# Fitting a nanobody to a bacterial dehydratase

The starting design was a 121-residue nanobody with no reliably predicted way of sitting on its target, a putative pterin-4-alpha-carbinolamine dehydratase from Bacillales.

Target sequence: MRRLDGMEIDEYVSRLSSWKLDGKFILKRYRFREFLKGVAFVNDIAELSEERQHHPFISIDYKLVTLRLTTWSAGGLTDLDFELAKKYDEIFEKYTI

Starting nanobody: QVQLQESGGGLVQPGGSLRLSCAASGFSIKKYIMSWVRQAPGEGREWVSFILSKINFKYYADSVKGRFTIARDNVKNTLYLLMDSLKSDDTAVYYCAKIKIIKGPGAEVYWGQGTQVTVSS

Predicted starting complex, target first:
Amino acid sequence: MRRLDGMEIDEYVSRLSSWKLDGKFILKRYRFREFLKGVAFVNDIAELSEERQHHPFISIDYKLVTLRLTTWSAGGLTDLDFELAKKYDEIFEKYTI
Amino acid sequence: QVQLQESGGGLVQPGGSLRLSCAASGFSIKKYIMSWVRQAPGEGREWVSFILSKINFKYYADSVKGRFTIARDNVKNTLYLLMDSLKSDDTAVYYCAKIKIIKGPGAEVYWGQGTQVTVSS
Repeated sequence: MRRLDGMEIDEYVSRLSSWKLDGKFILKRYRFREFLKGVAFVNDIAELSEERQHHPFISIDYKLVTLRLTTWSAGGLTDLDFELAKKYDEIFEKYTI
Repeated sequence: QVQLQESGGGLVQPGGSLRLSCAASGFSIKKYIMSWVRQAPGEGREWVSFILSKINFKYYADSVKGRFTIARDNVKNTLYLLMDSLKSDDTAVYYCAKIKIIKGPGAEVYWGQGTQVTVSS
């Protein structure tokens, strides 16, 4: 899996909502109005990540869920990281209403 | 009908250990987010731990991280909470909970009757 260069990364990040570059990772903080919806979101994230065999770091701080993504085998970010980031945003939309 | 029966509570010295069990009937625990919740005297309920429905992803409150372990046995349809290094702050009624996420606000939460854990101070 090919490691992206800085220009490719900047292009991807510019197209995403509230994902930030942090070293070799991208990260996003998802805030929930209800704690259990955050837990349910993590359950959905875990299912997709296991299906794709590609896993973010996941943390839950009460109503705040933080995801951090990288491709360890590539030593940085790949197309898969950005594909998953987009899918995680789509999953989050189930919980915004 | 959904039933959750907690057991394994009791009186324990600080630094001691207990294993709580929650026998479930009327549904399969592997299909739902399962949780342990505790309520200390005069306080609100605190979510202690969760185990996710489709994989063994586990969450712990900061107050219990490194000391408590949630586990499930899908064959026995039983949820466990292994509690080590118990402190007086852990004194509470511990409830097993089944969580069903619904559309819109809130969630459907089914509770057991609870089991008392008392850590002498």

All structures and binding changes here came from computed predictions of each variant's interface, not from measurements. Each candidate was made from the best design so far, called the parent sequence. Residues are numbered sequentially along each chain, not by an antibody scheme.

## The CDR2 loop

The first candidate carried S53->P in the binder's second binding loop, CDR2, where the serine had no assignable contacts. The mutation was expected to leave the complex about unchanged. The nanobody still had no settled position, and the serine stayed.

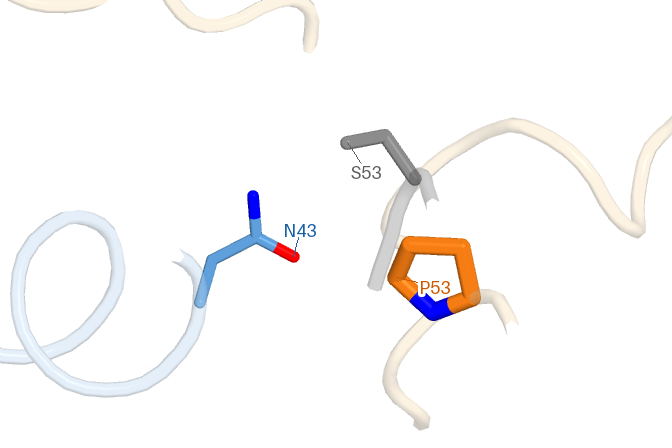
S53->P near target N43, with the old side chain in gray, the new one in orange and target residues in blue. Dashes in these pictures mark polar contacts in a single prediction; the text counts only contacts that most of the models share.

Next came F50->L, at a CDR2 phenylalanine that likewise had no defined partners. Predicted affinity rose sharply, and this became the parent sequence. The nanobody now docked convincingly, with L50 against F35 and V39 on a target helix. Leucine probably fitted this hydrophobic patch where a rigid aromatic ring was too bulky.

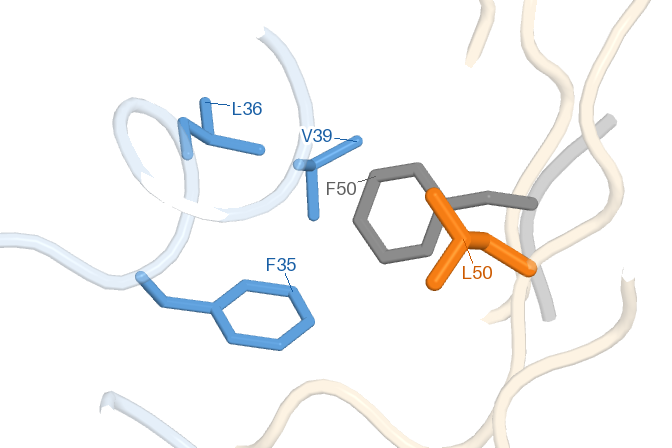
F50->L beside target F35, L36 and V39.

L50->Y and Y59->L changed that leucine along with a CDR2 tyrosine that rested on target F35 and I60. With both in place, predicted binding was far weaker than for the parent sequence, and no dependable pose remained. A ring at position 50 may have brought back the crowding, though losing Y59 could also explain it.

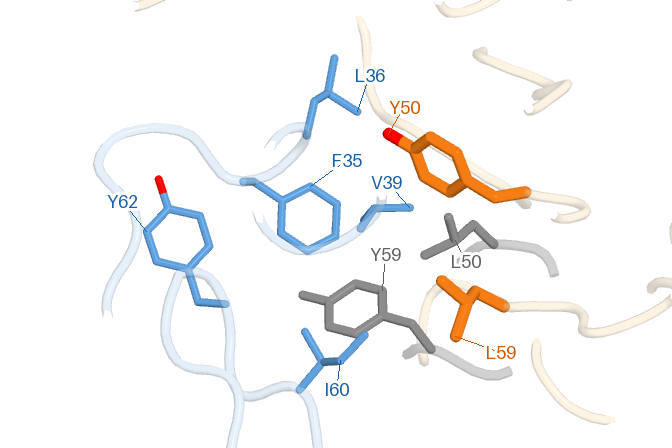
L50->Y and Y59->L with target F35, L36, V39, I60 and Y62.

Elsewhere in CDR2, I55 lay against target A46 and E50, and F57 against I58 and I60 on a target strand. The pair I55->V and F57->P greatly weakened modelled binding and left the docking uncertain. Both mutations trimmed hydrophobic surface, and proline may also have distorted the loop.

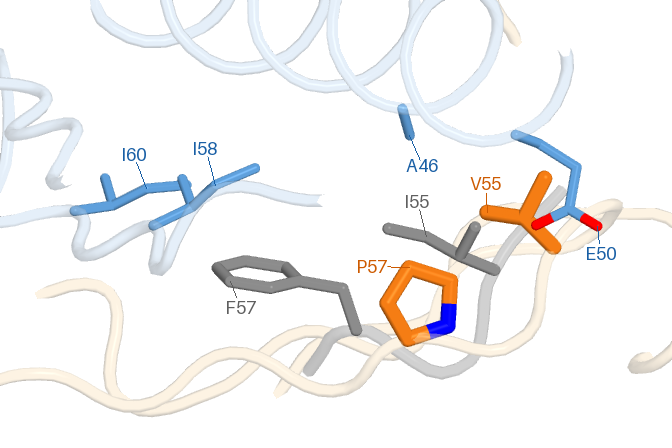
I55->V and F57->P with target A46, E50, I58 and I60.

F57->E and Y59->G replaced the two binder rings covering target F35, I58 and I60. The predicted effect was a much looser hold, with no clear placement. A charged glutamate and a glycine were presumably poor cover for so oily a surface.

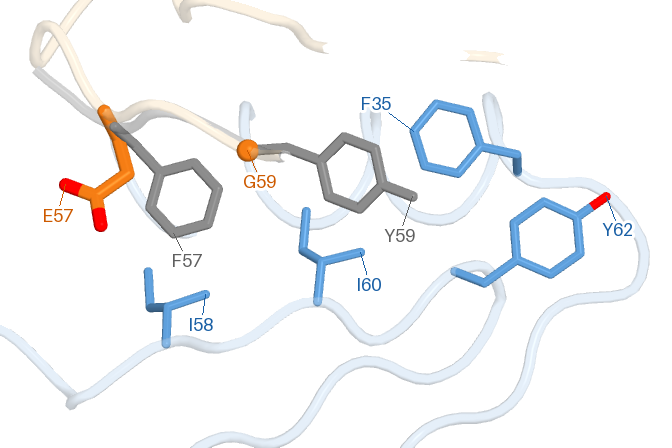
F57->E and Y59->G, laid onto the earlier design's pose, with target F35, I58, I60 and Y62.

L50->F restored the original residue where leucine met target F35 and V39, while F57->L replaced the ring on target I58 and I60. Together they were expected to weaken the complex severely. The defined pose disappeared, consistent with the starting design's behavior, although F57->L may have contributed.

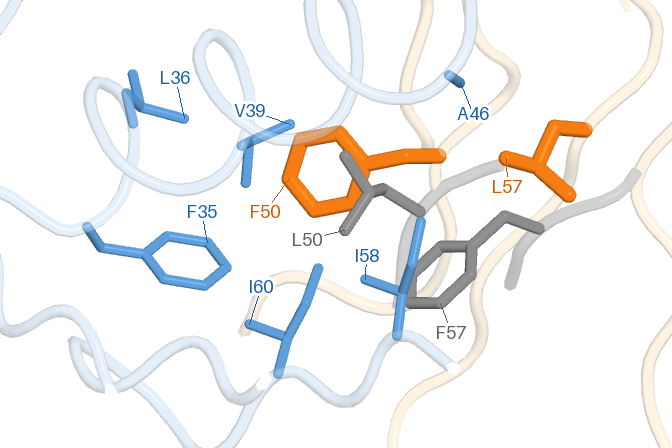
L50->F and F57->L among target F35, L36, V39, A46, I58 and I60.

Y59->I changed only the tyrosine lying on target F35 and I60. Computed affinity fell far below that of the parent sequence, and the nanobody could no longer be placed reliably. Hydrophobicity alone was apparently not enough here, and the tyrosine's reach or flat face probably mattered.

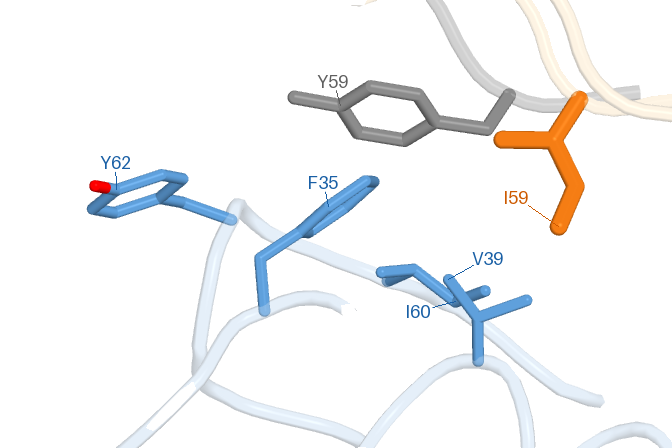
Y59->I with target F35, V39, I60 and Y62.

Another candidate combined I55->L, at the contact with target A46 and E50, and Y59->R, at the contact with target F35 and I60. With these mutations, modelled binding was much weaker and the pose unresolved. Arginine has plenty of reach, but its charge likely suited the nonpolar patch poorly.

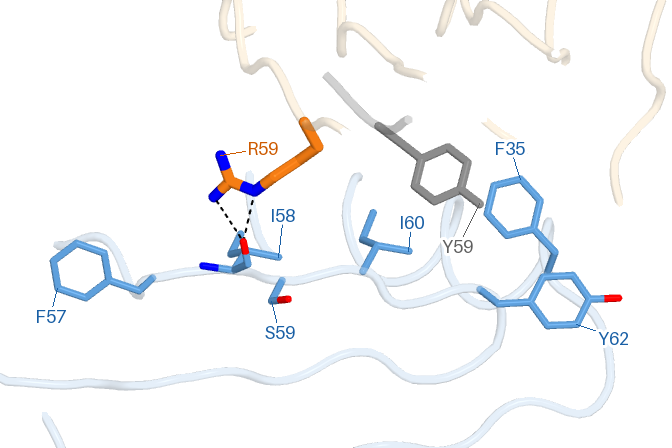
Y59->R beside the target's F35, I58, I60 and Y62.

L50->V shortened the side chain on target F35 and V39, and K54->Q replaced a CDR2 lysine that formed a salt bridge with target E47. The pair weakened predicted binding. V50 reached only F35, and Q54 merely grazed target N43 and E47. Either loss could have outweighed a new contact between binder F57 and target V42.

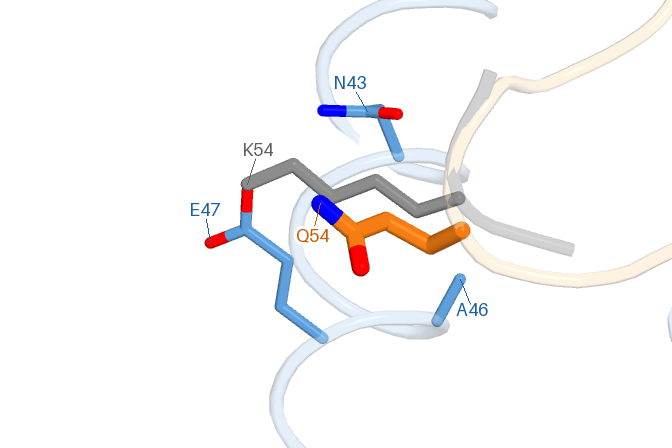
K54->Q near target N43, A46 and E47.

L50->W and F57->I put a larger residue at the contact with target F35 and V39, and a smaller one at target I58 and I60. The computed hold was far looser, and no trustworthy pose emerged. Tryptophan fitted the pattern of rings faring badly at position 50, though its effect was not isolated.

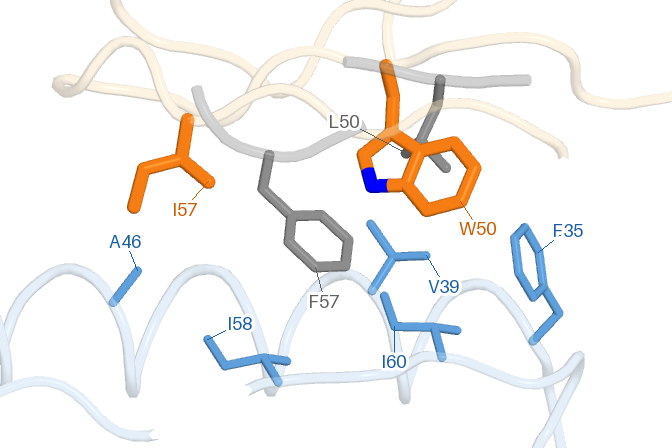
L50->W and F57->I with target F35, V39, A46, I58 and I60.

## CDR3 and CDR2 along the target helix

In CDR3, A107->Y replaced an alanine that just brushed target L36, and E108->K reversed the charge of a residue with no lasting target contact. The pair was expected to strengthen the complex, and both joined F50->L in the parent sequence. Y107 leaned on target L36 and hydrogen-bonded to E34, while binder P105 gained contact with target K94. K108 still had no steady partner, so the tyrosine offered the more visible explanation, but neither mutation was tested alone.

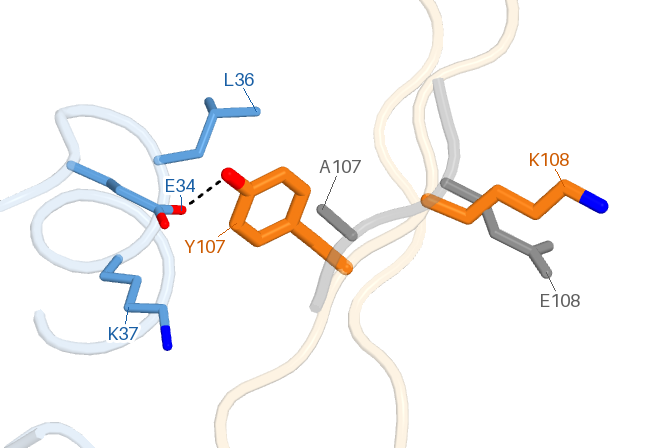
A107->Y and E108->K with target E34, L36 and K37.

Back in CDR2, I55->V and Y59->L altered one residue touching target A46 and E50 and another now touching target F35, I60 and Y62. Predicted affinity dropped steeply, and the docking became uncertain. The added CDR3 contacts apparently could not make up for smaller side chains at these two sites.

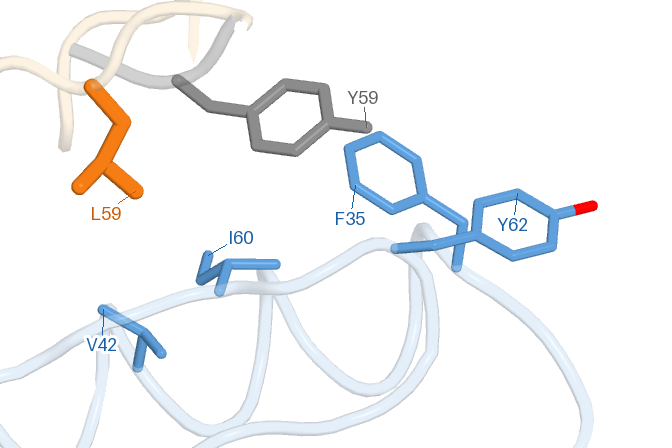
Y59->L with target F35, V42, I60 and Y62.

I101->V and G106->N both fell in CDR3, where the isoleucine sat on target A40 and the glycine had no stable partner. With them in place, modelled binding was stronger, and both were carried forward. V101 met target A40 and N43, while N106 skimmed K37. Binder G104 also gained a backbone hydrogen bond to target Y95, and binder Y107 settled against target K37. The loop as a whole may have seated better, through either mutation or both.

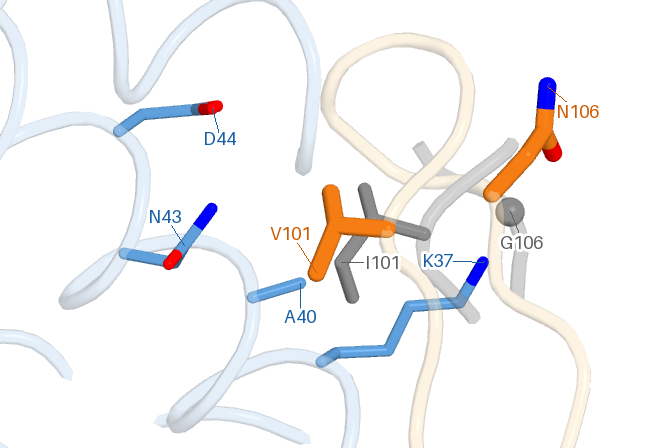
I101->V and G106->N near target K37, A40, N43 and D44.

L52->N and K54->R changed two lightly engaged CDR2 residues, the leucine near target V39 and V42 and the lysine now only brushing target N43, A46 and E50. The mutations weakened computed binding, even though N52 hydrogen-bonded to target N43 and R54 formed a salt bridge with E47. These polar contacts may not have repaid the cost of shedding water.

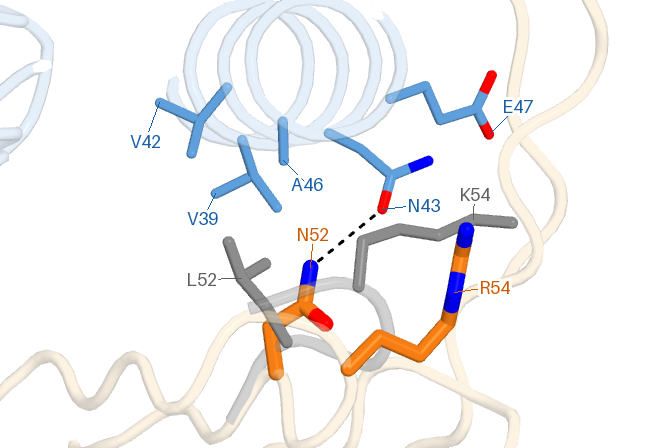
L52->N and K54->R with target V39, V42, N43, A46 and E47.

K54->E reversed the charge of the same lysine, while G104->K replaced the CDR3 glycine whose backbone bonded to target Y95. The predicted hold became much looser. E54 found no steady partner, whereas K104 lay against target D44 and Y95 and formed a salt bridge with D44. Binder L52 and S53 gained contacts around target N43, but binder V101 lost its packing and P105 lost a backbone hydrogen bond to target K37. The new lysine may have displaced CDR3, and acidic target E47 and E50 may have repelled the glutamate.

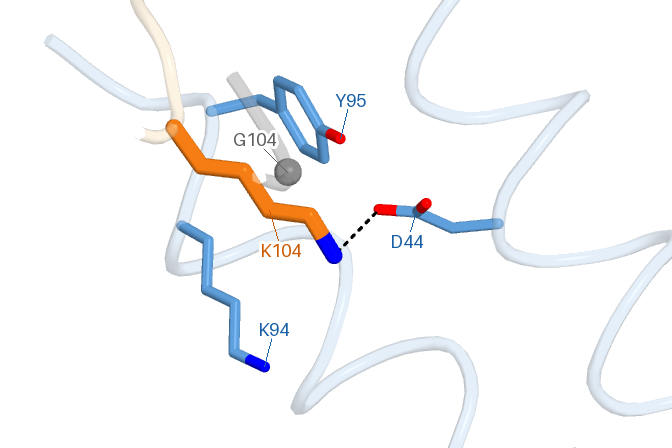
G104->K with target D44, K94 and Y95.

## The target strand and neighboring helices

F57->M replaced the binder ring on target I58 and I60, and P105->I replaced the CDR3 proline that bonded to target K37 and rested on K94 and Y95. The combination was expected to weaken the complex. M57 kept both partners and added target S59, and binder L52 gained packing against target V42, but I105 retained only K94. Proline may have been holding CDR3 in a useful shape, though losing the ring at 57 could also have mattered.

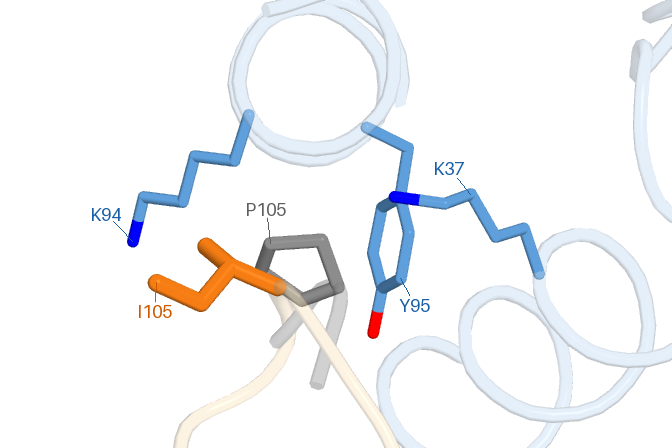
P105->I beside target K37, K94 and Y95.

Y59->L then appeared on its own, at the tyrosine covering target F35 and I60. Modelled affinity decreased greatly. L59 touched only I60, and three other contacts vanished: binder L50 with target F35, binder F57 with target I60, and binder V101 with target N43. This suggested that the tyrosine helped position both loops.

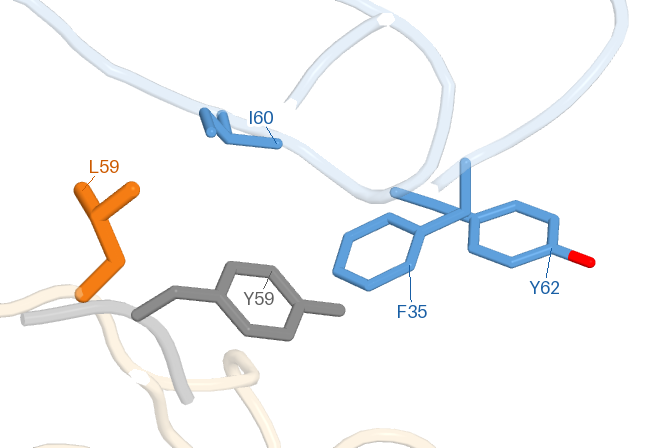
Y59->L beside target F35, I60 and Y62.

In CDR3, V101->Q replaced the valine on target A40 and N43, and Y107->N replaced the tyrosine engaging target E34, L36 and K37. With both amides in place, predicted binding was far weaker. Q101 kept A40 and hydrogen-bonded to target N43 and D44, while N107 touched L36 and bonded to its backbone. However, the tyrosine's E34 and K37 contacts were gone, as was the bond from binder G104 to target Y95. The new hydrogen bonds seemed a poor trade for the earlier fit.

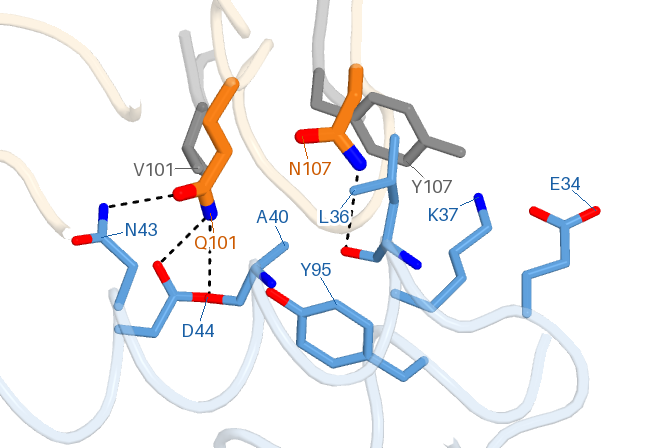
V101->Q and Y107->N with target E34, L36, K37, A40, N43, D44 and Y95.

L52->M and I55->M changed the CDR2 leucine just within reach of target V39 and V42 and the isoleucine on target A46 and E50. They had no appreciable effect on predicted binding, so the parent sequence stayed. M52 pressed more fully against V39 and V42, M55 met target A46, H55 and I58, and binder K54 settled on target E50. The cost of ordering two flexible methionines may have offset the extra packing.

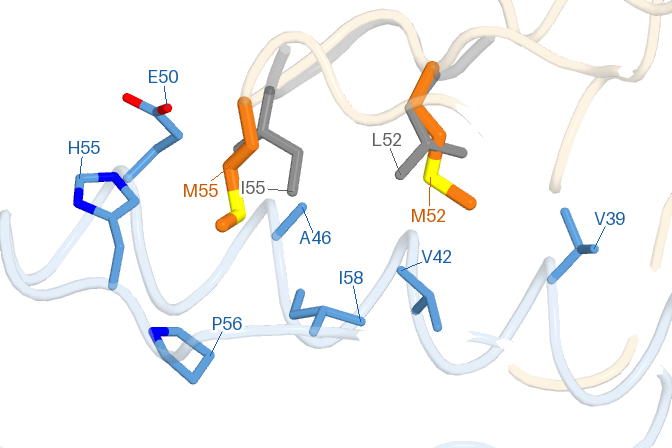
L52->M and I55->M with target V39, V42, A46, E50, H55 and I58.

## The whole interface

The best design carried F50->L, I101->V, G106->N, A107->Y and E108->K. It was predicted to bind far better than the starting nanobody, through a confidently modelled interface.

Final sequence: QVQLQESGGGLVQPGGSLRLSCAASGFSIKKYIMSWVRQAPGEGREWVSLILSKINFKYYADSVKGRFTIARDNVKNTLYLLMDSLKSDDTAVYYCAKIKVIKGPNYKVYWGQGTQVTVSS

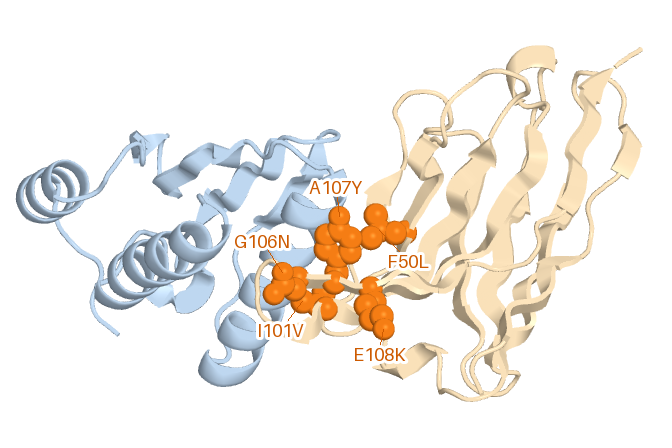
The final complex, with the target in pale blue, the binder in pale orange and side chains that differ from the start as orange spheres.

The predictions favored a binder that covered target F35, V39, I58 and I60 with closely fitting nonpolar surface. The clearest evidence, from single mutations, was for leucine at binder position 50 and tyrosine at 59. An aromatic F57 and an aliphatic I55 extended that surface, although both were only ever changed in pairs, and methionines at 52 and 55 were tolerated together. Binder I33 in CDR1 and W47 in the framework also lay against the target helix but were never varied. Neither was binder D62, which sat near the like charge of target D61.

In CDR3, the favored arrangement had a compact valine at 101 against target A40 and N43, glycine and proline at 104 and 105 making backbone hydrogen bonds to target Y95 and K37, and a tyrosine at 107 spanning target E34, L36 and K37.

The predictions argued against aromatic bulk at binder position 50, smaller aliphatic residues at 59 and, less directly, charges over the hydrophobic patch. They also disfavored candidates that gained a salt bridge or hydrogen bond while giving up existing packing and backbone contacts.